The binder covers a patch on the DNA repair protein RadC from Erysipelotrichia where a helix, the loop after it and the edge of a β-sheet lie side by side. All structures and binding effects described here come from computation, and none was measured in a laboratory.

The target sequence, which may be a single domain: MGKINELDPFDKPREKAKRFGIDRLKDEELLALIINSGTVGHSSLDIARDIMYEVHYLDGLLNQPYQYFKRFKGLKTTNALKLAAVMEIAKRIHHKQQLVYEKEVLVSTESLFKRYQMFLGSLKQEVLIVIILDKSKQIIHETTLYKGNSNTLSVDYREILRLLLLYNGHYFYLIHNHPQASLSPSKADIKFTKNLKEKSEHIGIKLLDHIIVCLRGYYSFFHDCTFIEEGNFEMNNKNC

The starting design, a 74-residue minibinder: SEREREQARMKQRVLELQQQAVAATNRADRDRALREYRRVLEEIQRKFPGSKFERMVERHFRLLLQLVAQQERQ

Predicted structure:
Amino acid sequence: MGKINELDPFDKPREKAKRFGIDRLKDEELLALIINSGTVGHSSLDIARDIMYEVHYLDGLLNQPYQYFKRFKGLKTTNALKLAAVMEIAKRIHHKQQLVYEKEVLVSTESLFKRYQMFLGSLKQEVLIVIILDKSKQIIHETTLYKGNSNTLSVDYREILRLLLLYNGHYFYLIHNHPQASLSPSKADIKFTKNLKEKSEHIGIKLLDHIIVCLRGYYSFFHDCTFIEEGNFEMNNKNC
Amino acid sequence: SEREREQARMKQRVLELQQQAVAATNRADRDRALREYRRVLEEIQRKFPGSKFERMVERHFRLLLQLVAQQERQ
């Protein structure tokens, strides 16, 4: 038995996206927006459901030629090309991200310092980078979180947890700078790190380290040590 | 060497443009800094293709784009 032919305005994909955001749409609702209109007796949402019933996941569409889409009732060349174009765009974005996150033999505190030293060390604003890793400890996502002109890190730990879950992270690193190039953690940094470490472990995701970075070196929270590049000096901190 | 000096010069340019983009108080100035950054990155890609330097600068540009996008939301 099919569904009711007429949808409540809140159930229409376009209206749902406008009211609640496009990120709230189901996979078939996103496809329906791209298709835009169906045929007599077979709506764009009906067509999208037909597609999802066959492939089960959007991933099943990534490598399909446009002719594949024409197998579905109501899809002709124009909509088939639109769907194929969206899938090609997604494939190109995914491929580009994999090249950027080229696999490394070992991701470590030192390798991450070298990776972000120039970017973070040159900023006058406090910025936090979250590095998300899979269970093989390979980088799968990196995100910057801007804090503004305060020396106090006020990033909402819930946003970090959301990102960890969104990307199916198993491990993560935190990396941030201090605008005055201090490598000493503040009380706020320490509290935030402890709280986030505890919260993430409750959902099975482990924080591997938190580092403060500047152009001359870094501080590691979990090793409680400071690395200073050749020719620089830092009193009162043990070297890494 | 002259090659190392050129990389250092280009590195300094992108660091300056990075700070200009983050510090901008209006969209026009920010977009101008981002366009100039991209031009420098394209020059790096021509002169040092496949190098660690090129990959680092491209990675930093993507992080910069994320950062300025977050600023717009706030």
């Amino acid at each position: 038995m099919g569904k009711i032919n007429e949808l409540d305005p809140f159930d229409k994909p376009r209206e749902k996206a406008k009211r609640f955001g496009i990120d709230r749409l189901k996979d078939e609702e996103l496809l329906a927006l791209i298709i835009n209109s169906g045929t007599v007796g077979h709506s764009s949402l009906d067509i999208a459901r037909d597609i999802m019933y066959e492939v089960h996941y959007l991933d099943g569409l990534l490598n399909q030629p446009y002719q594949y889409f024409k197998r579905f009732k109501g899809l002709k060349t124009t909509n088939a090309l639109k769907l194929a174009a969206v899938m090609e765009i997604a494939k190109r974005i995914h491929h580009k991200q994999q090249l950027v996150y080229e696999k490394e033999v070992l991701v470590s505190t030192e390798s991450l310092f070298k990776r972000y030293q120039m970017f973070l060390g040159s900023l006058k604003q406090e910025v936090l980078i979250v590095i998300i890793l899979d269970k093989s400890k390979q980088i799968i996502h990196e995100t910057t979180l801007y804090k503004g002109n305060s020396n106090t890190l006020s990033v909402d730990y819930r946003e970090i947890l959301r990102l960890l879950l969104l990307y199916n992270g198993h491990y993560f690193y935190l990396i941030h700078n201090h605008p005055q190039a201090s490598l000493s953690p503040s009380k706020a940094d320490i509290k935030f790190t402890k709280n986030l470490k505890e919260k993430s472990e409750h959902i099975g995701i482990k924080l591997l380290d938190h580092i403060i970075v500047c152009l001359r070196g870094y501080y590691s929270f979990f090793h409680d040590c400071t690395f200073i590049e050749e020719g620089n000096f830092e009193m009162n901190n043990k070297n890494c | 060497s002259e090659r190392e000096r050129e990389q250092a010069r280009m590195k300094q340019r992108v660091l300056e443009l990075q700070q200009q983009a983050v510090a901008a108080t209006n969209r026009a100035d920010r977009d101008r800094a981002l366009r100039e950054y991209r031009r420098v990155l394209e020059e790096i890609q021509r002169k040092f293709p496949g190098s660690k330097f090129e990959r680092m600068v491209e990675r930093h540009f993507r992080l910069l784009l994320q950062l300025v996008a977050q600023q717009e939301r706030q």

Residues numbered 100 and above are the target's, and lower numbers are the binder's unless stated otherwise. Binder helix 1 runs along the stretch from M118 to Q125, while helix 3 crosses from R115 and F119 to the strand spanning E142 to Y146. Each design is made from and compared with the baseline, meaning the best design so far.

The first design combines K52→E and Q71→L, both in helix 3. K52 has no lasting contact with the target, and Q71 only grazes Y146. The pair ranks better and becomes the baseline. L71 now rests against Y146, Q70 adds a hydrogen bond to the T144 backbone, and E52 finds no steady partner. Leucine against an aromatic ring is a plausible source of the gain, though the mutations are not tested separately.

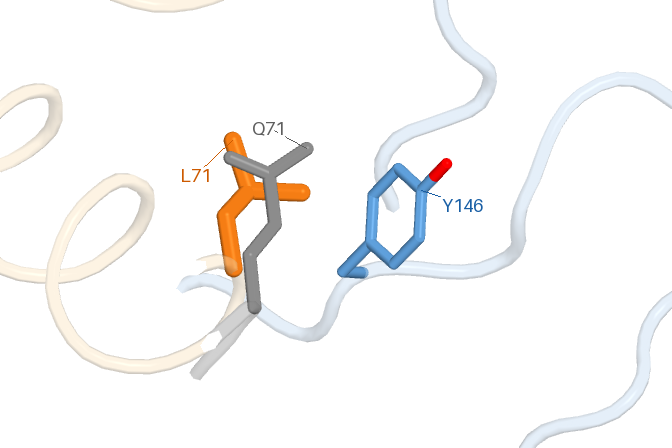
Q71→L beside target Y146, with the old side chain in gray, the new one in orange and the target in blue. Dashes in these pictures mark polar contacts in a single prediction; the text goes by what most predictions agree on, which may be fewer bonds.

H60→Y changes a helix 3 histidine that hydrogen-bonds to the R115 backbone and lies against M118 and F119. This mutation is predicted to stabilize the complex greatly, and it is carried forward. Tyrosine keeps the same partners, while elsewhere V22 gains L123, L67 loses it and K11 leaves M118. The contacts alone do not explain so large a gain, but the bigger ring may cover the methionine and phenylalanine more fully or place its hydrogen bond better.

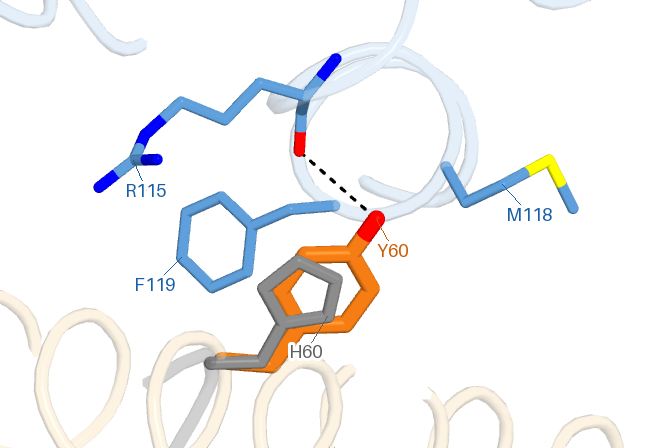
H60→Y with target R115, M118 and F119, the old binder overlaid on the new pose.

Next come Q19→N and Q66→A. In helix 1, Q19 touches K124 and bonds to its backbone. In helix 3, Q66 bonds to the backbone of E142 and T144 and to the T144 side chain. The design scores below the baseline. N19 bonds to the S122 backbone instead, and A66 merely brushes T143 and T144. Glutamine's reach and its amide probably matter, though either position could account for the loss.

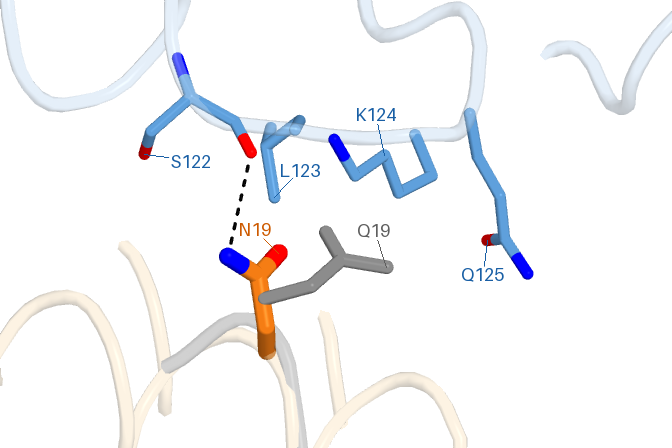
Q19→N beside target S122, L123, K124 and Q125.

Q70→D alters a residue near the end of helix 3 that bonds to the backbone of T144 and Y146 and leans on L145. It is computed to be unfavorable. Aspartate keeps the L145 and Y146 contacts but loses the bond to T144, and the salt bridge from R62 to E142 also disappears. A glutamine amide both donates and accepts hydrogen bonds, which likely suits a strand edge better than a shorter carboxylate that only accepts.

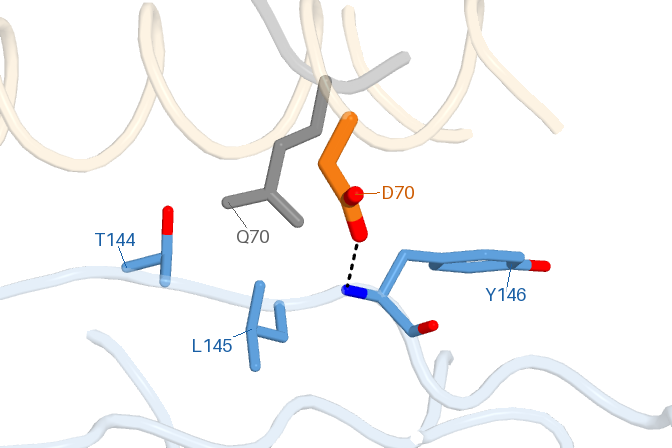
Q70→D along target T144, L145 and Y146.

L63→F sits in the middle of helix 3, where leucine nestles among Y116, F119, E142 and T144. The result ranks far worse. Phenylalanine loses touch with T144, and the hydrogen bonds from Y60 to R115 and from the L67 backbone to T144 go too. The ring may be too bulky here, displacing its neighbors on the helix.

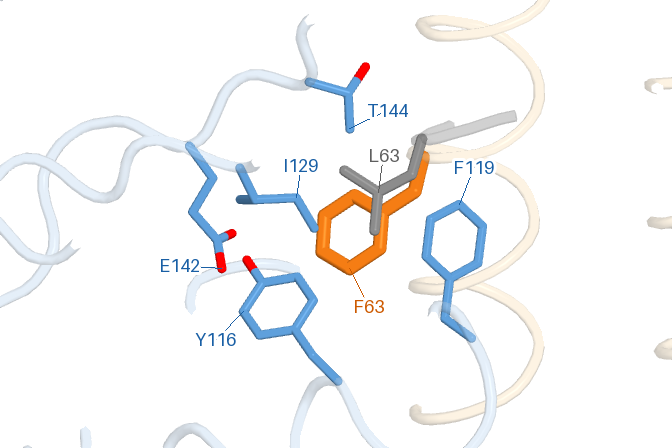
L63→F among target Y116, F119, I129, E142 and T144.

T25→K, at a loop position with no regular target contact, is paired with Y60→H, which reverts the tyrosine lying against R115, M118 and F119. Together they are predicted to diminish binding sharply. K25 gains no steady contact, and histidine retains tyrosine's partners. Since this mirrors the earlier isolated change at position 60, the reversion is the likely cause.

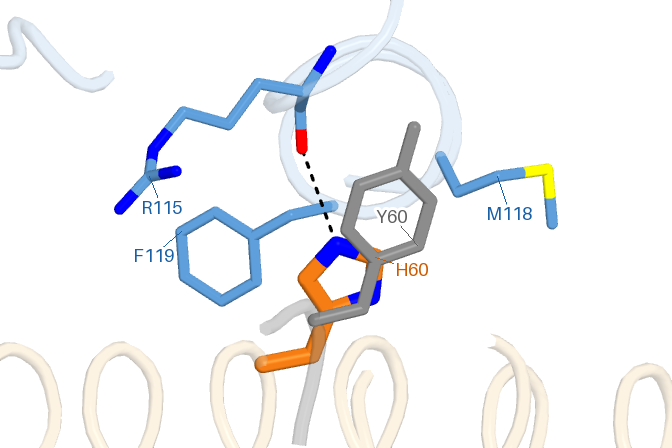
Y60→H with target R115, M118 and F119.

Another design joins K11→L in helix 1 with L67→T in helix 3. K11 has no stable partner in the baseline, while L67 touches V127 and Y146 and bonds to T144 through its own backbone. The combination is computed to be favorable, and both mutations enter the baseline. T67 gives up V127 but keeps the other contacts and adds a side-chain hydrogen bond to T144, as Q66 loses one to that residue. L11 lightly touches M118. A hydroxyl may suit the polar T144 better than leucine does, although L11 could also contribute.

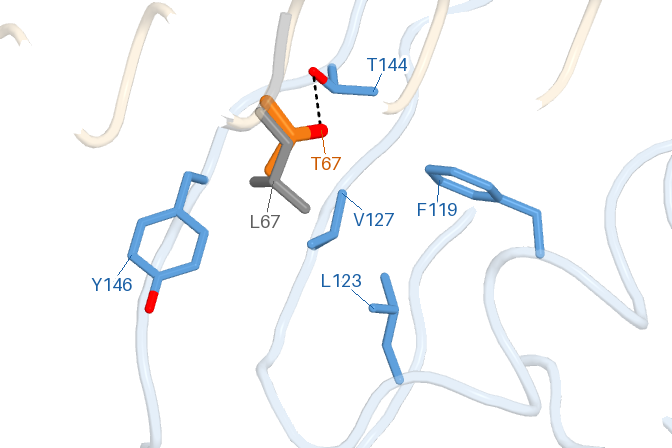
L67→T near target F119, L123, V127, T144 and Y146.

L15→F enlarges a helix 1 residue that rests on M118 and S122. It scores far below the baseline. Phenylalanine touches the same residues, but over on helix 3, Q70 loses its bonds to the T144 and Y146 backbone. Such a distant effect suggests that the extra bulk shifts how the whole binder sits.

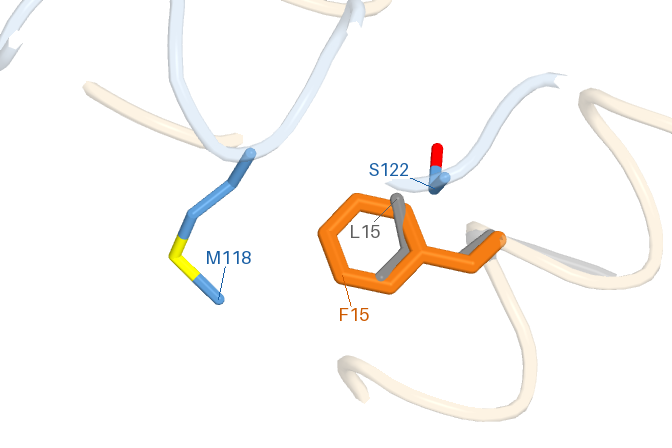
L15→F against target M118 and S122, the old binder overlaid on the new pose.

L11→I and Q18→M both fall in helix 1. L11 skims M118, while Q18 lies against F119 and L123 and hydrogen-bonds to S122 and the F119 backbone. The pair is predicted to destabilize the complex. I11 and M56 now pack against M118, and M18 preserves glutamine's packing without its hydrogen bonds. The added nonpolar contact apparently fails to make up for the missing amide.

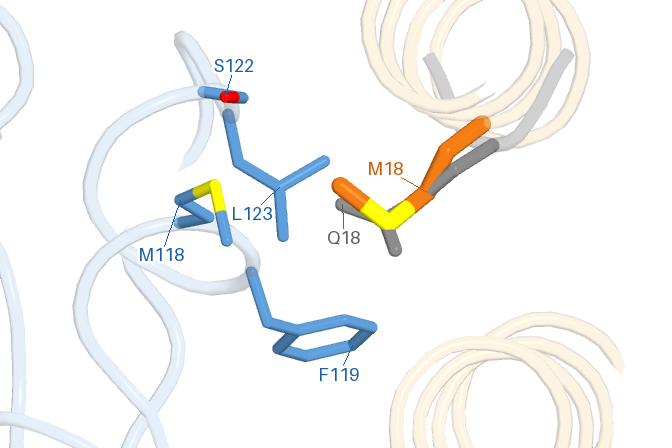
Q18→M with target M118, F119, S122 and L123.

Q19→N is now tried with L63→M. In this baseline Q19 bonds to Q125 as well as the K124 backbone, and L63 sits among Y116, F119, E142 and T144. This design ranks far worse. N19 bonds to the backbone of S122 and K124 but loses Q125. M63 trades E142 and T144 for R115, and the bonds from Q66 to E142 and from the T67 backbone to T144 vanish. Helix 3 seems to loosen from the strand, though asparagine may share responsibility.

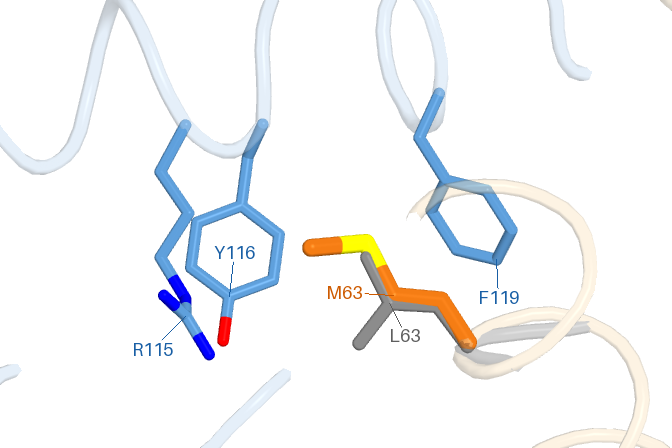
L63→M with target R115, Y116 and F119, the old binder overlaid on the new pose.

Y60→I and R62→Y change nearby positions in helix 3. Y60 bonds to the R115 backbone and covers M118 and F119, while R62 touches V100 and forms a salt bridge with E142. The change is computed to be strongly unfavorable. The binder cannot be placed reliably, so there are no new contacts to interpret. Removing the ring at 60 and the charge at 62 together may leave too little to position it.

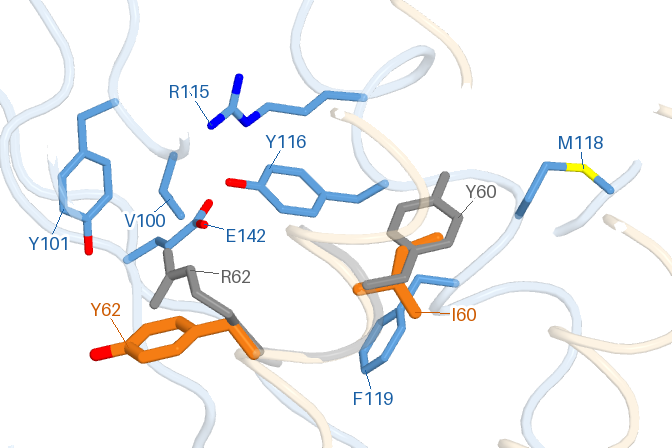
Y60→I and R62→Y overlaid on the baseline pose, near target V100, R115, M118, F119 and E142.

V22→F comes with R62→M. V22, in helix 1, meets L123 and Q125 in the target loop, and R62 contacts V100 and E142. Predicted binding is greatly diminished. F22 keeps valine's partners, whereas M62 leaves arginine's and touches the target's D59. Q66 also loses its bond to E142. The missing salt bridge is a reasonable explanation, but crowding by the new ring is possible too.

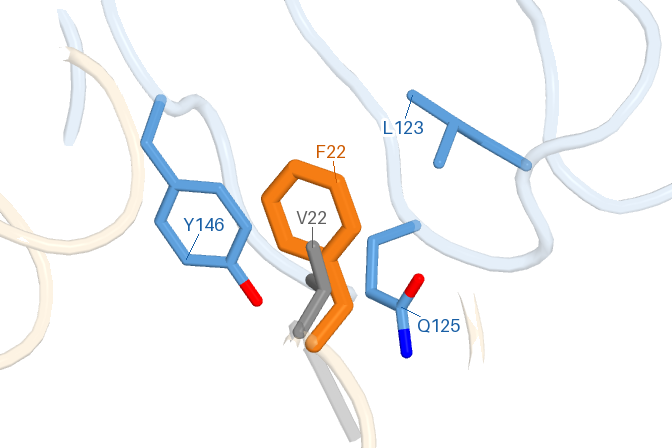
V22→F near target L123, Q125 and Y146, the old binder overlaid on the new pose.

Q19→W and L64→I replace the glutamine bonded to K124 and Q125 and a helix 3 leucine that just reaches F119. The design falls far below the baseline. Tryptophan lies against K124 with no hydrogen bonds to the loop, I64 packs against F119, and Q70 loses its bond to T144. Losing the polar links to the loop probably hurts, and β-branched isoleucine may also suit the helix less well.

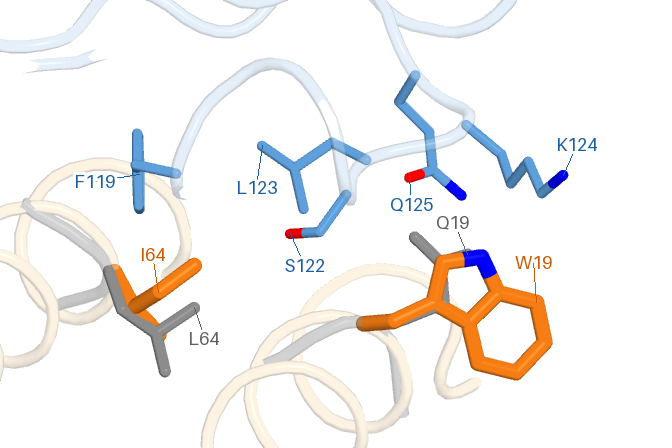
Q19→W and L64→I with target F119 and S122 through Q125, the old binder overlaid on the new pose.

Q66→M and T67→V make two strand-facing residues nonpolar. Q66 bonds to T143 and to the backbone of E142 and T144, while T67 bonds to T144 and touches Y146. The pair ranks worse. M66 rests on T143 and T144, and V67 on V127, T144 and Y146, but neither forms a hydrogen bond to the target. Although Q70 gains one to T144, covering polar strand atoms without pairing them is probably costly.

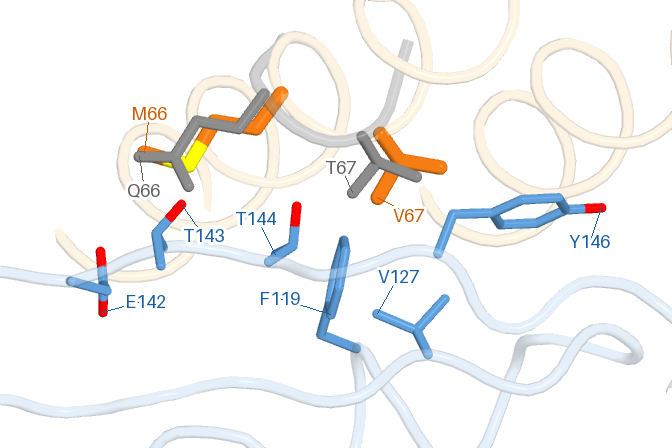
Q66→M and T67→V near target V127, E142, T143, T144 and Y146.

L64→M, on its own, changes the leucine at the fringe of F119. It is predicted to destabilize the complex. Methionine makes similarly faint contact, and Q66 loses its bond to the E142 backbone. The contacts at position 64 offer no clear explanation.

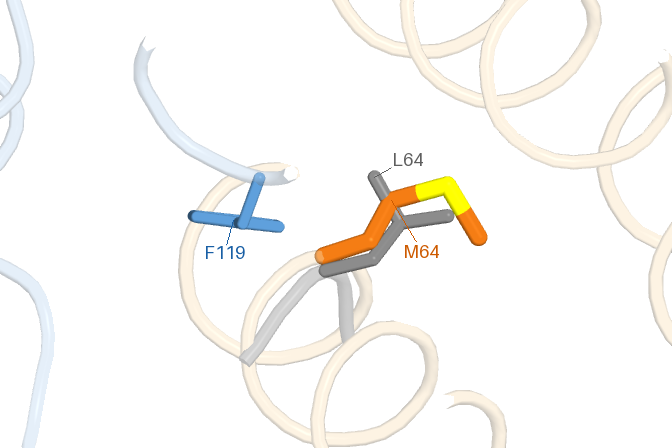
L64→M beside target F119.

L15→T and L71→A shrink two leucines, the first resting on M118 and S122 and the second on Y146. This design scores below the baseline. T15 keeps only S122, while A71 still touches Y146. L11 settles against M118 and Q74 picks up Y146, but these contacts presumably do not replace the lost hydrophobic surface.

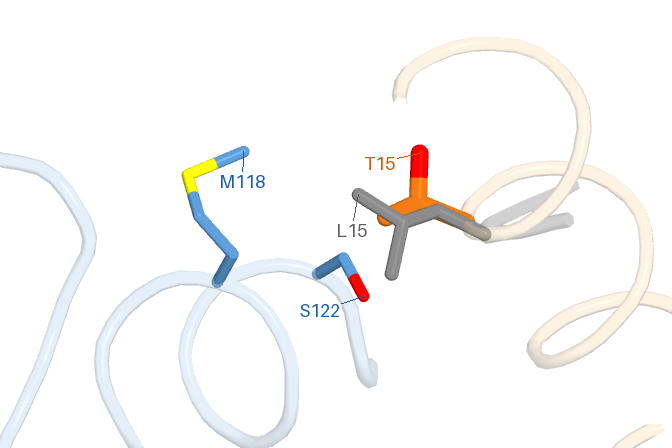
L15→T beside target M118 and S122.

Y60→N is combined with Q70→T. Y60 engages R115, M118 and F119, and Q70 touches L145 while bonding to the backbone on either side of it. The result is computed to be highly unfavorable. N60 retains only F119, and T70 keeps T144 and L145 but loses the bond to Y146. Both side chains seem too short, and the earlier sensitivity of position 60 suggests that it accounts for much of the drop.

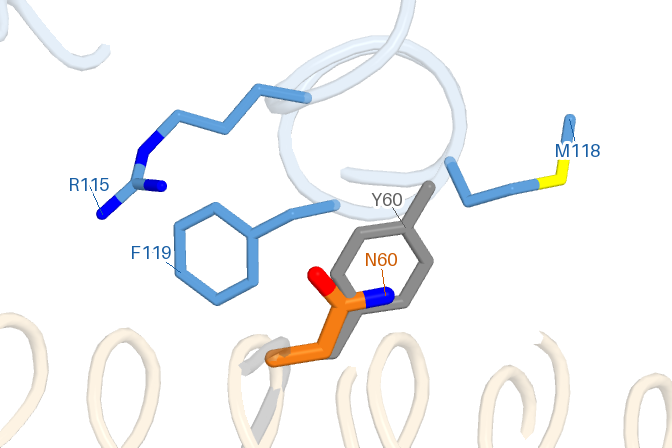
Y60→N with target R115, M118 and F119, the old binder overlaid on the new pose.

The best design overall carries K11→L, K52→E, H60→Y, L67→T and Q71→L. It ranks far better than the start, and its interface is predicted with confidence.

Its sequence: SEREREQARMLQRVLELQQQAVAATNRADRDRALREYRRVLEEIQRKFPGSEFERMVERYFRLLLQTVAQLERQ

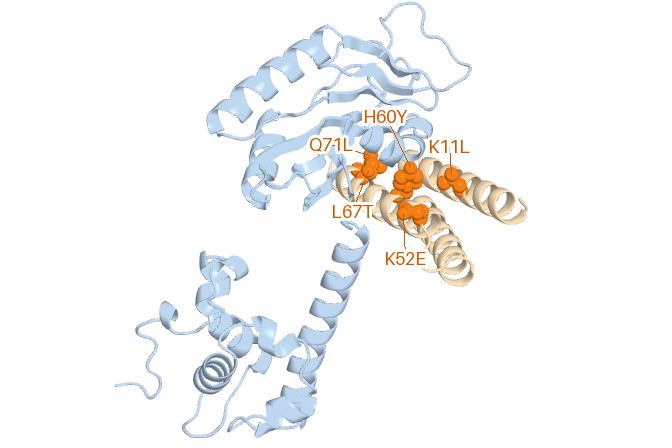
The whole final complex, with the target in pale blue, the binder in pale orange and side chains that differ from the start as orange spheres.

For this target, the predictions favor a closely fitted hydrophobic center flanked by hydrogen bonds. The clearest preferences are tyrosine at binder position 60, over M118 and F119, and leucine at 63 and 15, where phenylalanine is strongly disfavored. Around that center they favor glutamines that reach the target backbone: 18 and 19 at the helix end and loop, and 66 and 70 along the strand. Of these, only position 70 is tested alone.

Paired mutations give more tentative support to threonine at 67 beside T144, arginine at 62 opposite E142, leucine at 71 against Y146 and a compact valine at 22. Position 64 does best as leucine among the residues tried, while L11 and E52 have no separately demonstrated benefit. The changes to avoid, according to these predictions, are adding bulky rings where aliphatic side chains already fit, shrinking position 60, and making the glutamines shorter or nonpolar.